Client: The target is a DNA-binding protein, with this sequence: MVKDNETVIQEFNELVNMSASELEQWLKSEDSTSSGWSKDDGSGETVGHDSGRKIIEILKKNPKKDPEGYEQDDIDHMRKVVAYCKRHLAQEEKAKKDTDSKSYKSLKNWGHDALKA

The starting minibinder is: GEEETGEELEERERRDRRKIEEVYRLFAEKLREAGFSERKIRRLMRKIRREVGNEPESRIAMMKIDEVLFQEKDFEEVNEVFEEVFERVMLQ

Predicted starting complex, target first:
């Protein structure tokens, strides 16, 4: 069942626990790049990096996190962020806190730092 | 912390590969039951298999599958099917 926008927004703001500044800094690191997979469009950018950039823009556009302050295109991306984070946290056991793991680094590209949770 | 032995790693990788193959099979089946065309199913599963490749860890494979699904124009529809598959195979 597809979640309504209000639920997606609430879950996004709970799961994305990195600030725009923290995520910006992370995406410049070599570790953020080594954990990703290239987009299917030949751009050379990873799917995770593309997502991280969109998350930064969402956070900067609505810094007060006003539930009525999100554009629908941004909510559409927030829905993907929620699906990604929830699915992959649900199967985490040991690797959540292993900062060298692909899953830890990949989740950070999507705005979730497991050490802050 | 506890460290995984080489034998334990090999056994986990075998179990994970079985899970990945089961996800492929069940996802294609559930997409068909949901009314997706054979052309769409074939194209999507080809993208998924290409992205996942020989990945030995099932949870990383699920992340790779998600990244394929997120690029689909019909993401919400395919994701709803994948949620059922993920819960059945990965969260048992």
């Amino acid at each position: 069942m597809v979640k309504d926008n209000e639920t997606v927004i609430q879950e996004f703001n709970e799961l994305v626990n990195m600030s725009a500044s923290e995520l910006e800094q992370w995406l410049k690191s070599e570790d953020s790049t080594s954990s990703g997979w290239s987009k299917d469009d030949g751009s050379g950018e990873t799917v995770g990096h593309d997502s991280g950039r969109k998350i930064i823009e969402i956070l900067k556009k609505n810094p007060k996190k006003d539930p009525e302050g999100y554009e629908q295109d941004d909510i559409d991306h927030m829905r993907k962020v929620v699906a990604y984070c929830k699915r992959h946290l649900a199967q985490e056991e040991k690797a959540k806190k292993d900062t060298d793991s692909k899953s830890y680094k990949s989740l950070k590209n999507w705005g979730h730092d497991a050490l802050k949770a | 912390g506890e460290e995984e032995t080489g034998e334990e790693l090999e056994e986990r990788e075998r179990r994970d590969r079985r899970k990945i193959e089961e996800v492929y099979r069940l996802f294609a089946e559930k997409l068909r039951e949901a009314g997706f065309s054979e052309r769409k199913i074939r194209r999507l599963m080809r993208k998924i298999r290409r992205e996942v490749g020989n990945e030995p860890e099932s949870r990383i494979a699920m992340m790779k599958i998600d990244e394929v699904l997120f690029q689909e124009k019909d993401f919400e529809e395919v994701n709803e099917v994948f949620e059922e598959v993920f819960e059945r195979v990965m969260l048992q």

Consultant: Every structure and binding outcome here is predicted from models of the binder with its target, and none is measured.

Client: The first variant is R59H. In binder helix 3, R59 lies against target Q91, forms a salt bridge with E92 and hydrogen-bonds to S103. How does histidine do?

Consultant: It comes out ahead in the prediction, so R59H enters the parent sequence. H59 keeps the bond to S103 and drops the other contacts. The salt bridge appears dispensable, and a shorter side chain may fit here more easily.

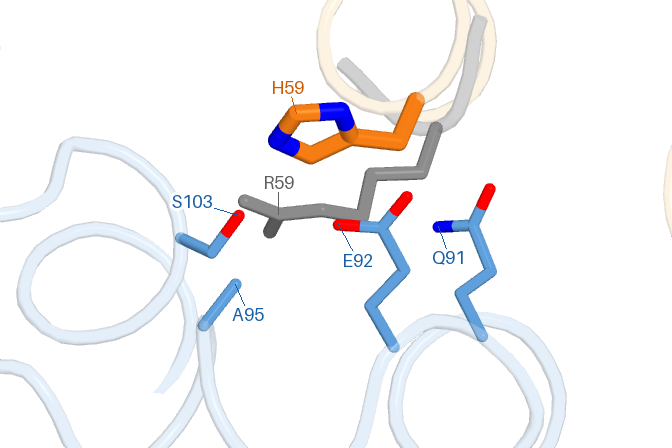
R59H beside target Q91, E92 and S103, with the old side chain gray, the new one orange and target residues blue. In every panel, a dashed line is a polar contact in that particular model; the text goes by what most predictions agree on, which may be fewer bonds.

Client: What about H59S, replacing the histidine that bonds to target S103?

Consultant: The prediction is essentially unchanged, and H59 stays. Serine only grazes target H88 and Q91. Since losing the S103 bond costs little, the earlier gain may have come mostly from removing arginine.

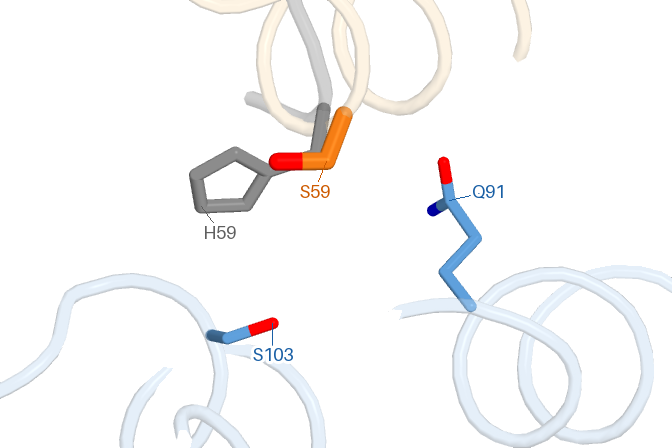
H59S with target Q91 and S103.

Client: Next is H59Y/F70L. H59 bonds to target S103, while F70, also in helix 3, rests against target K80, Y84 and W110, with a backbone hydrogen bond to K80.

Consultant: This pair is computed to be unfavorable. Y59 now meets Q91, including through a backbone hydrogen bond, and L70 retains the phenylalanine's partners. Leucine may fill that aromatic site less well, but either edit could be responsible.

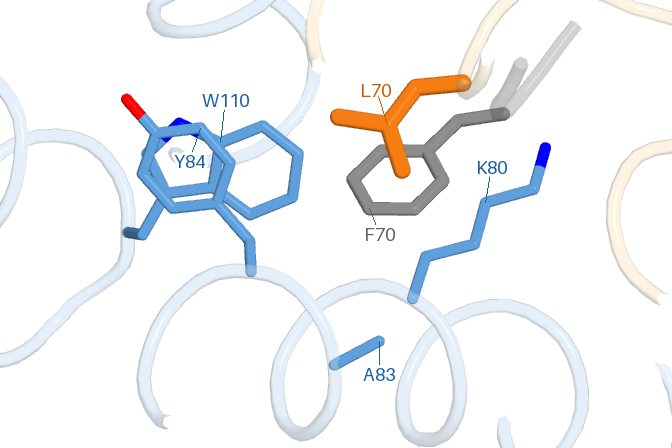
F70L among target K80, A83, Y84 and W110.

Client: And F70E/F86W? F70 sits among target K80, Y84 and W110, and F86 in binder helix 4 leans on target R87 and Q91.

Consultant: The variant comes out behind in the prediction. E70 keeps the same neighbors, and W86 adds target A90. Burying a carboxylate beside aromatic rings is a plausible cost, though it cannot be separated from the extra bulk at 86.

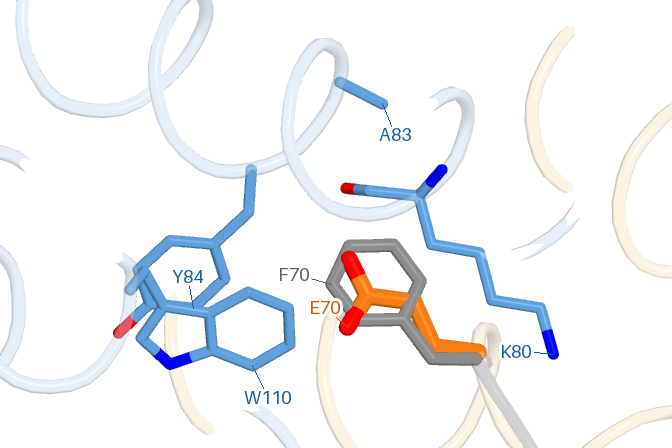
F70E surrounded by target K80, A83, Y84 and W110.

Client: M63L/F75D edits helices 3 and 4. M63 touches target W37, Y84, H88, S103 and S106, and F75 lies along target K80.

Consultant: It is computed to be strongly unfavorable, and the binder has no reliable placement from which to read new contacts. Branched leucine might fit poorly where flexible methionine sits, or aspartate might remove useful nonpolar contact with K80.

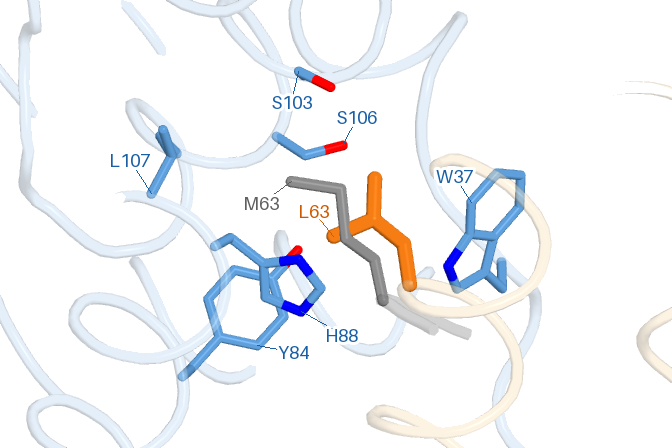
M63L with target W37, Y84, H88, S103 and S106.

Client: What happens with K64F? That helix 3 lysine rests on target W37.

Consultant: It comes out about level in the prediction, so the parent sequence keeps K64. Phenylalanine also contacts W37, apparently gaining nothing over the hydrocarbon portion of lysine.

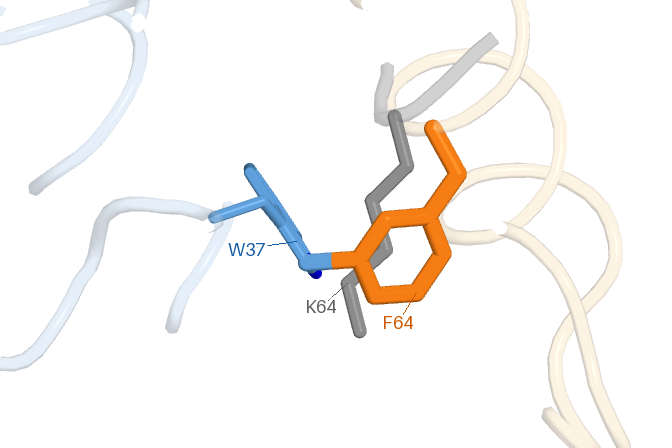
K64F next to target W37.

Client: In helix 4, N79 hydrogen-bonds to target R87 and L91 touches target A90. How does N79Y/L91W fare?

Consultant: The prediction puts it behind the parent sequence. Y79 still bonds to R87 and adds target A83, and W91 stays on A90, but binder M63 loses contact with target S103. The larger rings may shift how the binder sits, though neither edit is isolated.

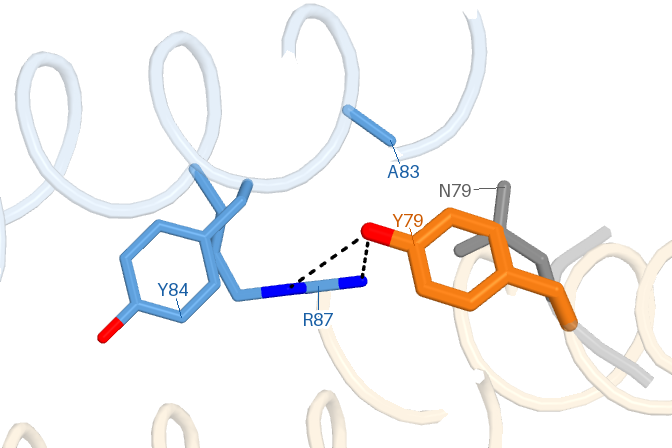
N79Y near target A83, Y84 and R87.

Client: Now D66E. In helix 3, D66 lies against target Y84 and R87, with a salt bridge to R87 and a hydrogen bond to H88.

Consultant: This edit comes out far behind in the prediction. E66 preserves the salt bridge and hydrogen bond, but leans on R87 and H88 and no longer on Y84. The extra methylene probably disturbs a closely fitted polar site, where matching the charge is not enough.

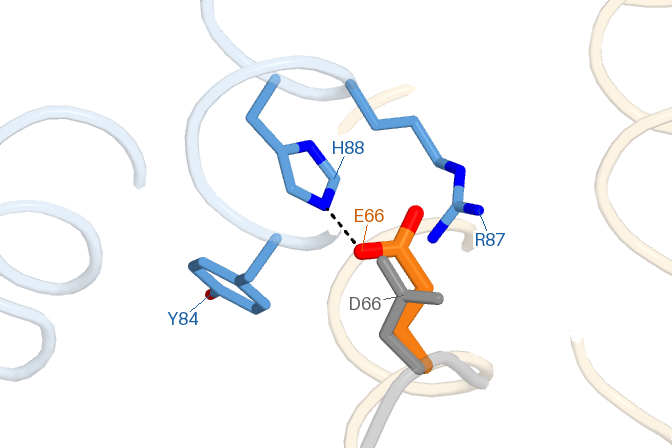
D66E with target Y84, R87 and H88.

Client: What of F75N/E76D? F75 contacts target K80, and its neighbor E76 rests against target R79 in a salt bridge.

Consultant: Together they are computed to be highly unfavorable. N75 hardly reaches K80, and D76 has no consistent partner on the target. The shorter side chains seem to give up both nonpolar contact and charge pairing, with each one's share unknown.

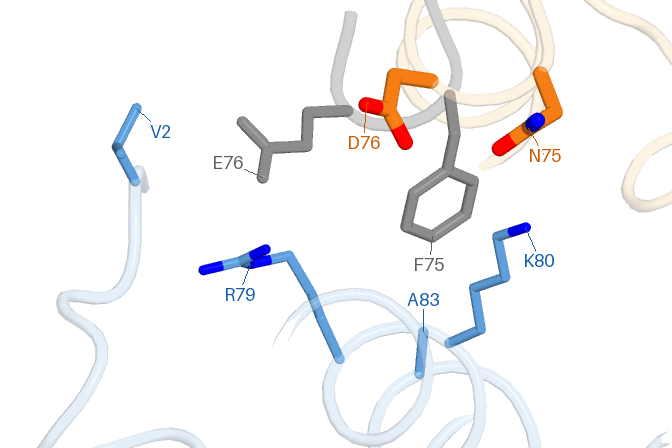
F75N/E76D near target V2, R79, K80 and A83.

Client: Consider F75Q/F82Y. Both are in helix 4, with F75 against target K80 and F82 against target R87.

Consultant: That variant falls far behind in the prediction, and the model cannot settle on a bound arrangement. Losing the ring at 75 could matter, as could adding a hydroxyl near R87, but there are no dependable contacts to decide between them.

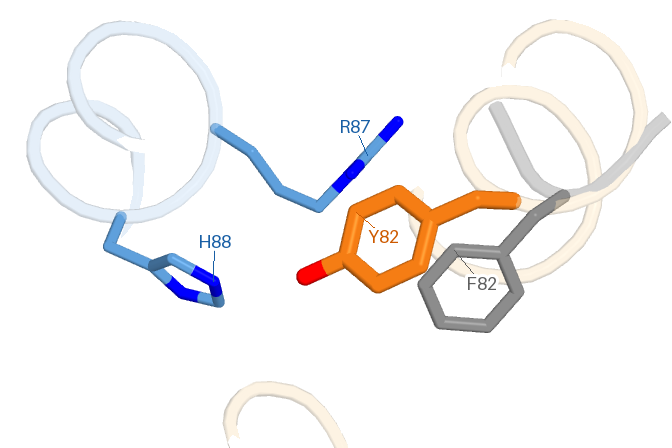
F82Y beside target R87 and H88, with the variant overlaid on the earlier design's pose.

Client: How about E67P/E83R? Binder E67 touches target V47, while binder E83 only brushes target R87.

Consultant: The computed effect is very unfavorable, again without a trustworthy pose. Proline lacks the backbone NH that a helix uses for hydrogen bonding and may distort helix 3. Arginine at 83 might also repel R87.

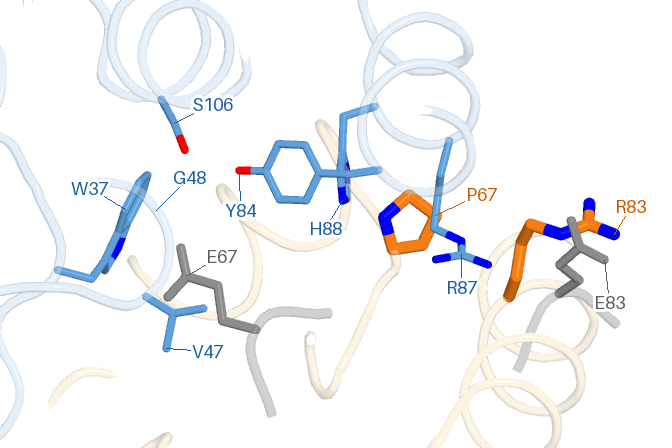
E67P/E83R superimposed on the earlier design's pose, with target W37, V47, Y84 and R87.

Client: K64Q replaces the lysine lying on target W37. What does that do?

Consultant: It is computed to be roughly neutral, and K64 remains. Glutamine touches W37 too. With lysine, phenylalanine and glutamine all faring alike, this position looks tolerant.

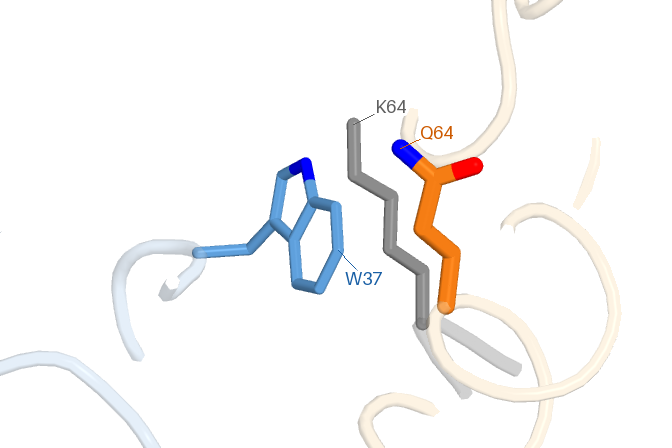
K64Q next to target W37.

Client: And F70W by itself? The phenylalanine contacts target K80, Y84 and W110, with the backbone bond to K80.

Consultant: Tryptophan comes out behind in the prediction. It keeps K80, W110 and the backbone bond and reaches target V47, D50 and H77, but loses Y84. The larger ring probably sits differently, and its wider reach does not seem to replace the fit against Y84.

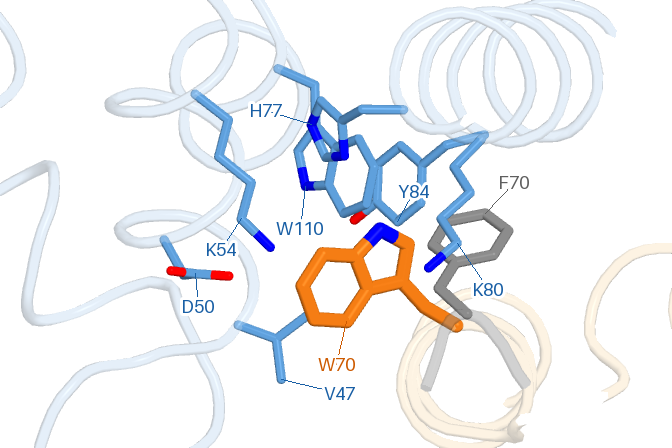
F70W among target V47, D50, H77, K80, Y84 and W110.

Client: What does F75E do, where the ring lies along target K80?

Consultant: It is computed to be unfavorable. E75 still touches K80, but binder E76 no longer rests against target R79. Elsewhere, binder E67 gains a hydrogen bond to target Y84, binder Q71 meets target K39, and binder K64 approaches the like-charged target K102. No salt bridge to K80 appears, which suggests that this site values nonpolar surface over an opposite charge.

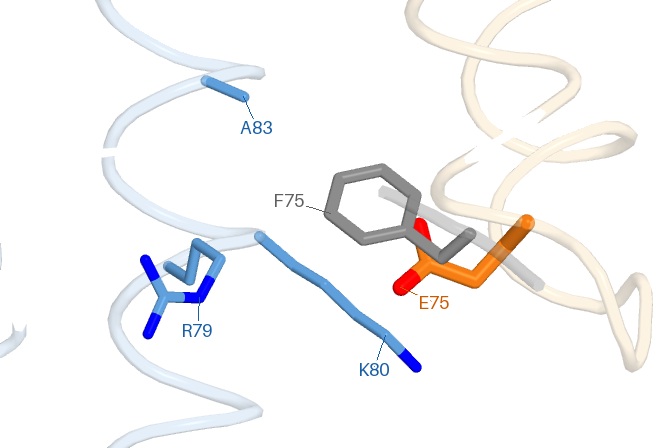
F75E with target R79, K80 and A83.

Client: Next is E51R/F75W. E51, in binder helix 2, just skims target W37, and F75 contacts target K80.

Consultant: This variant comes out far ahead in the prediction, and both edits join the parent sequence. R51 lies against W37, and W75 spans target R79 and K80, while binder E76 loses its close packing with R79 but keeps the salt bridge. Arginine may form a cation–π interaction with W37, and the broad indole may cover the long R79 and K80 side chains. Either or both could explain the gain.

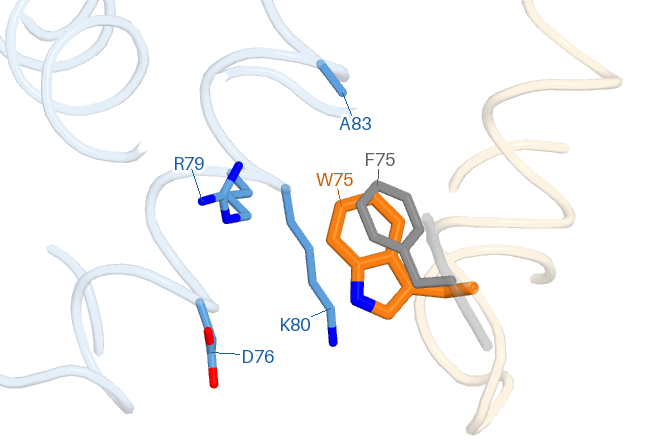
F75W beside target D76, R79, K80 and A83.

Client: What about M63E/E76K? In this parent sequence, M63 touches target H88, S103 and S106, and E76 pairs with target R79.

Consultant: The prediction places it behind. E63 contacts target W37, Y84 and H88, hydrogen-bonding to H88, and K76 touches target V2 and R79, bringing positive charges together. Binder E80 gains V2, but binder R51, I60 and D66 lose their respective contacts with target W37, K102 and Y84. Repulsion at 76 and a partly buried charge at 63 are both plausible causes.

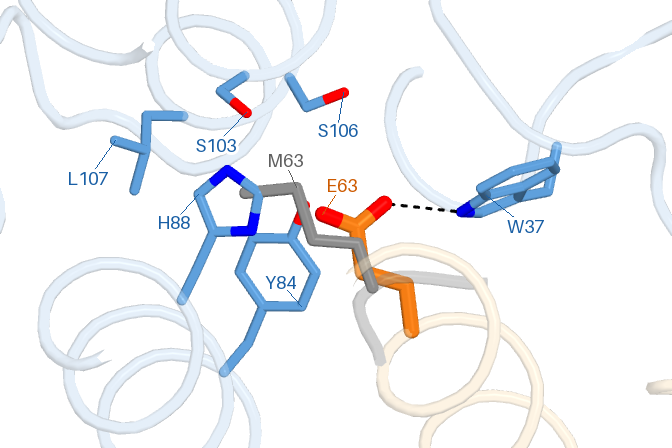
M63E with target W37, Y84, H88, S103 and S106.

Client: Which design is best overall?

Consultant: The one carrying E51R/R59H/F75W, which comes out far ahead of the start in the prediction and has a confidently modeled interface. Its sequence is: GEEETGEELEERERRDRRKIEEVYRLFAEKLREAGFSERKIRRLMRKIRRRVGNEPESHIAMMKIDEVLFQEKDWEEVNEVFEEVFERVMLQ

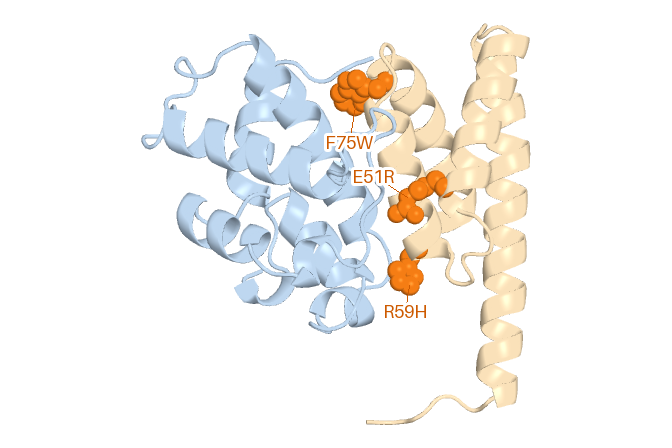
The whole final complex, with the target pale blue, the binder pale orange and the E51R/R59H/F75W side chains as orange spheres.

Client: So what does this target want from a binder?

Consultant: The predictions favor an interface carried by binder helices 3 and 4, with aromatic rings around a precisely spaced polar center. At that center, aspartate at 66 engages target Y84, R87 and H88 and is much preferred to glutamate, while binder N79, F82 and F86 also gather around R87. At 70, phenylalanine suits the site formed by target K80, Y84 and W110 better than tryptophan does. Position 75 favors an aromatic ring along target K80, and the best result pairs tryptophan there with arginine at 51 against target W37. At 59, histidine or serine is preferred to arginine, whereas 64 accepts varied chemistry.

On the less direct evidence of paired edits, the predictions also favor keeping flexible, nonpolar M63 by target H88 and acidic E76 by target R79. They argue against polar replacements at 75 and, more tentatively, against leucine or glutamate at 70, proline within helix 3, and extra bulk at 79 and 91.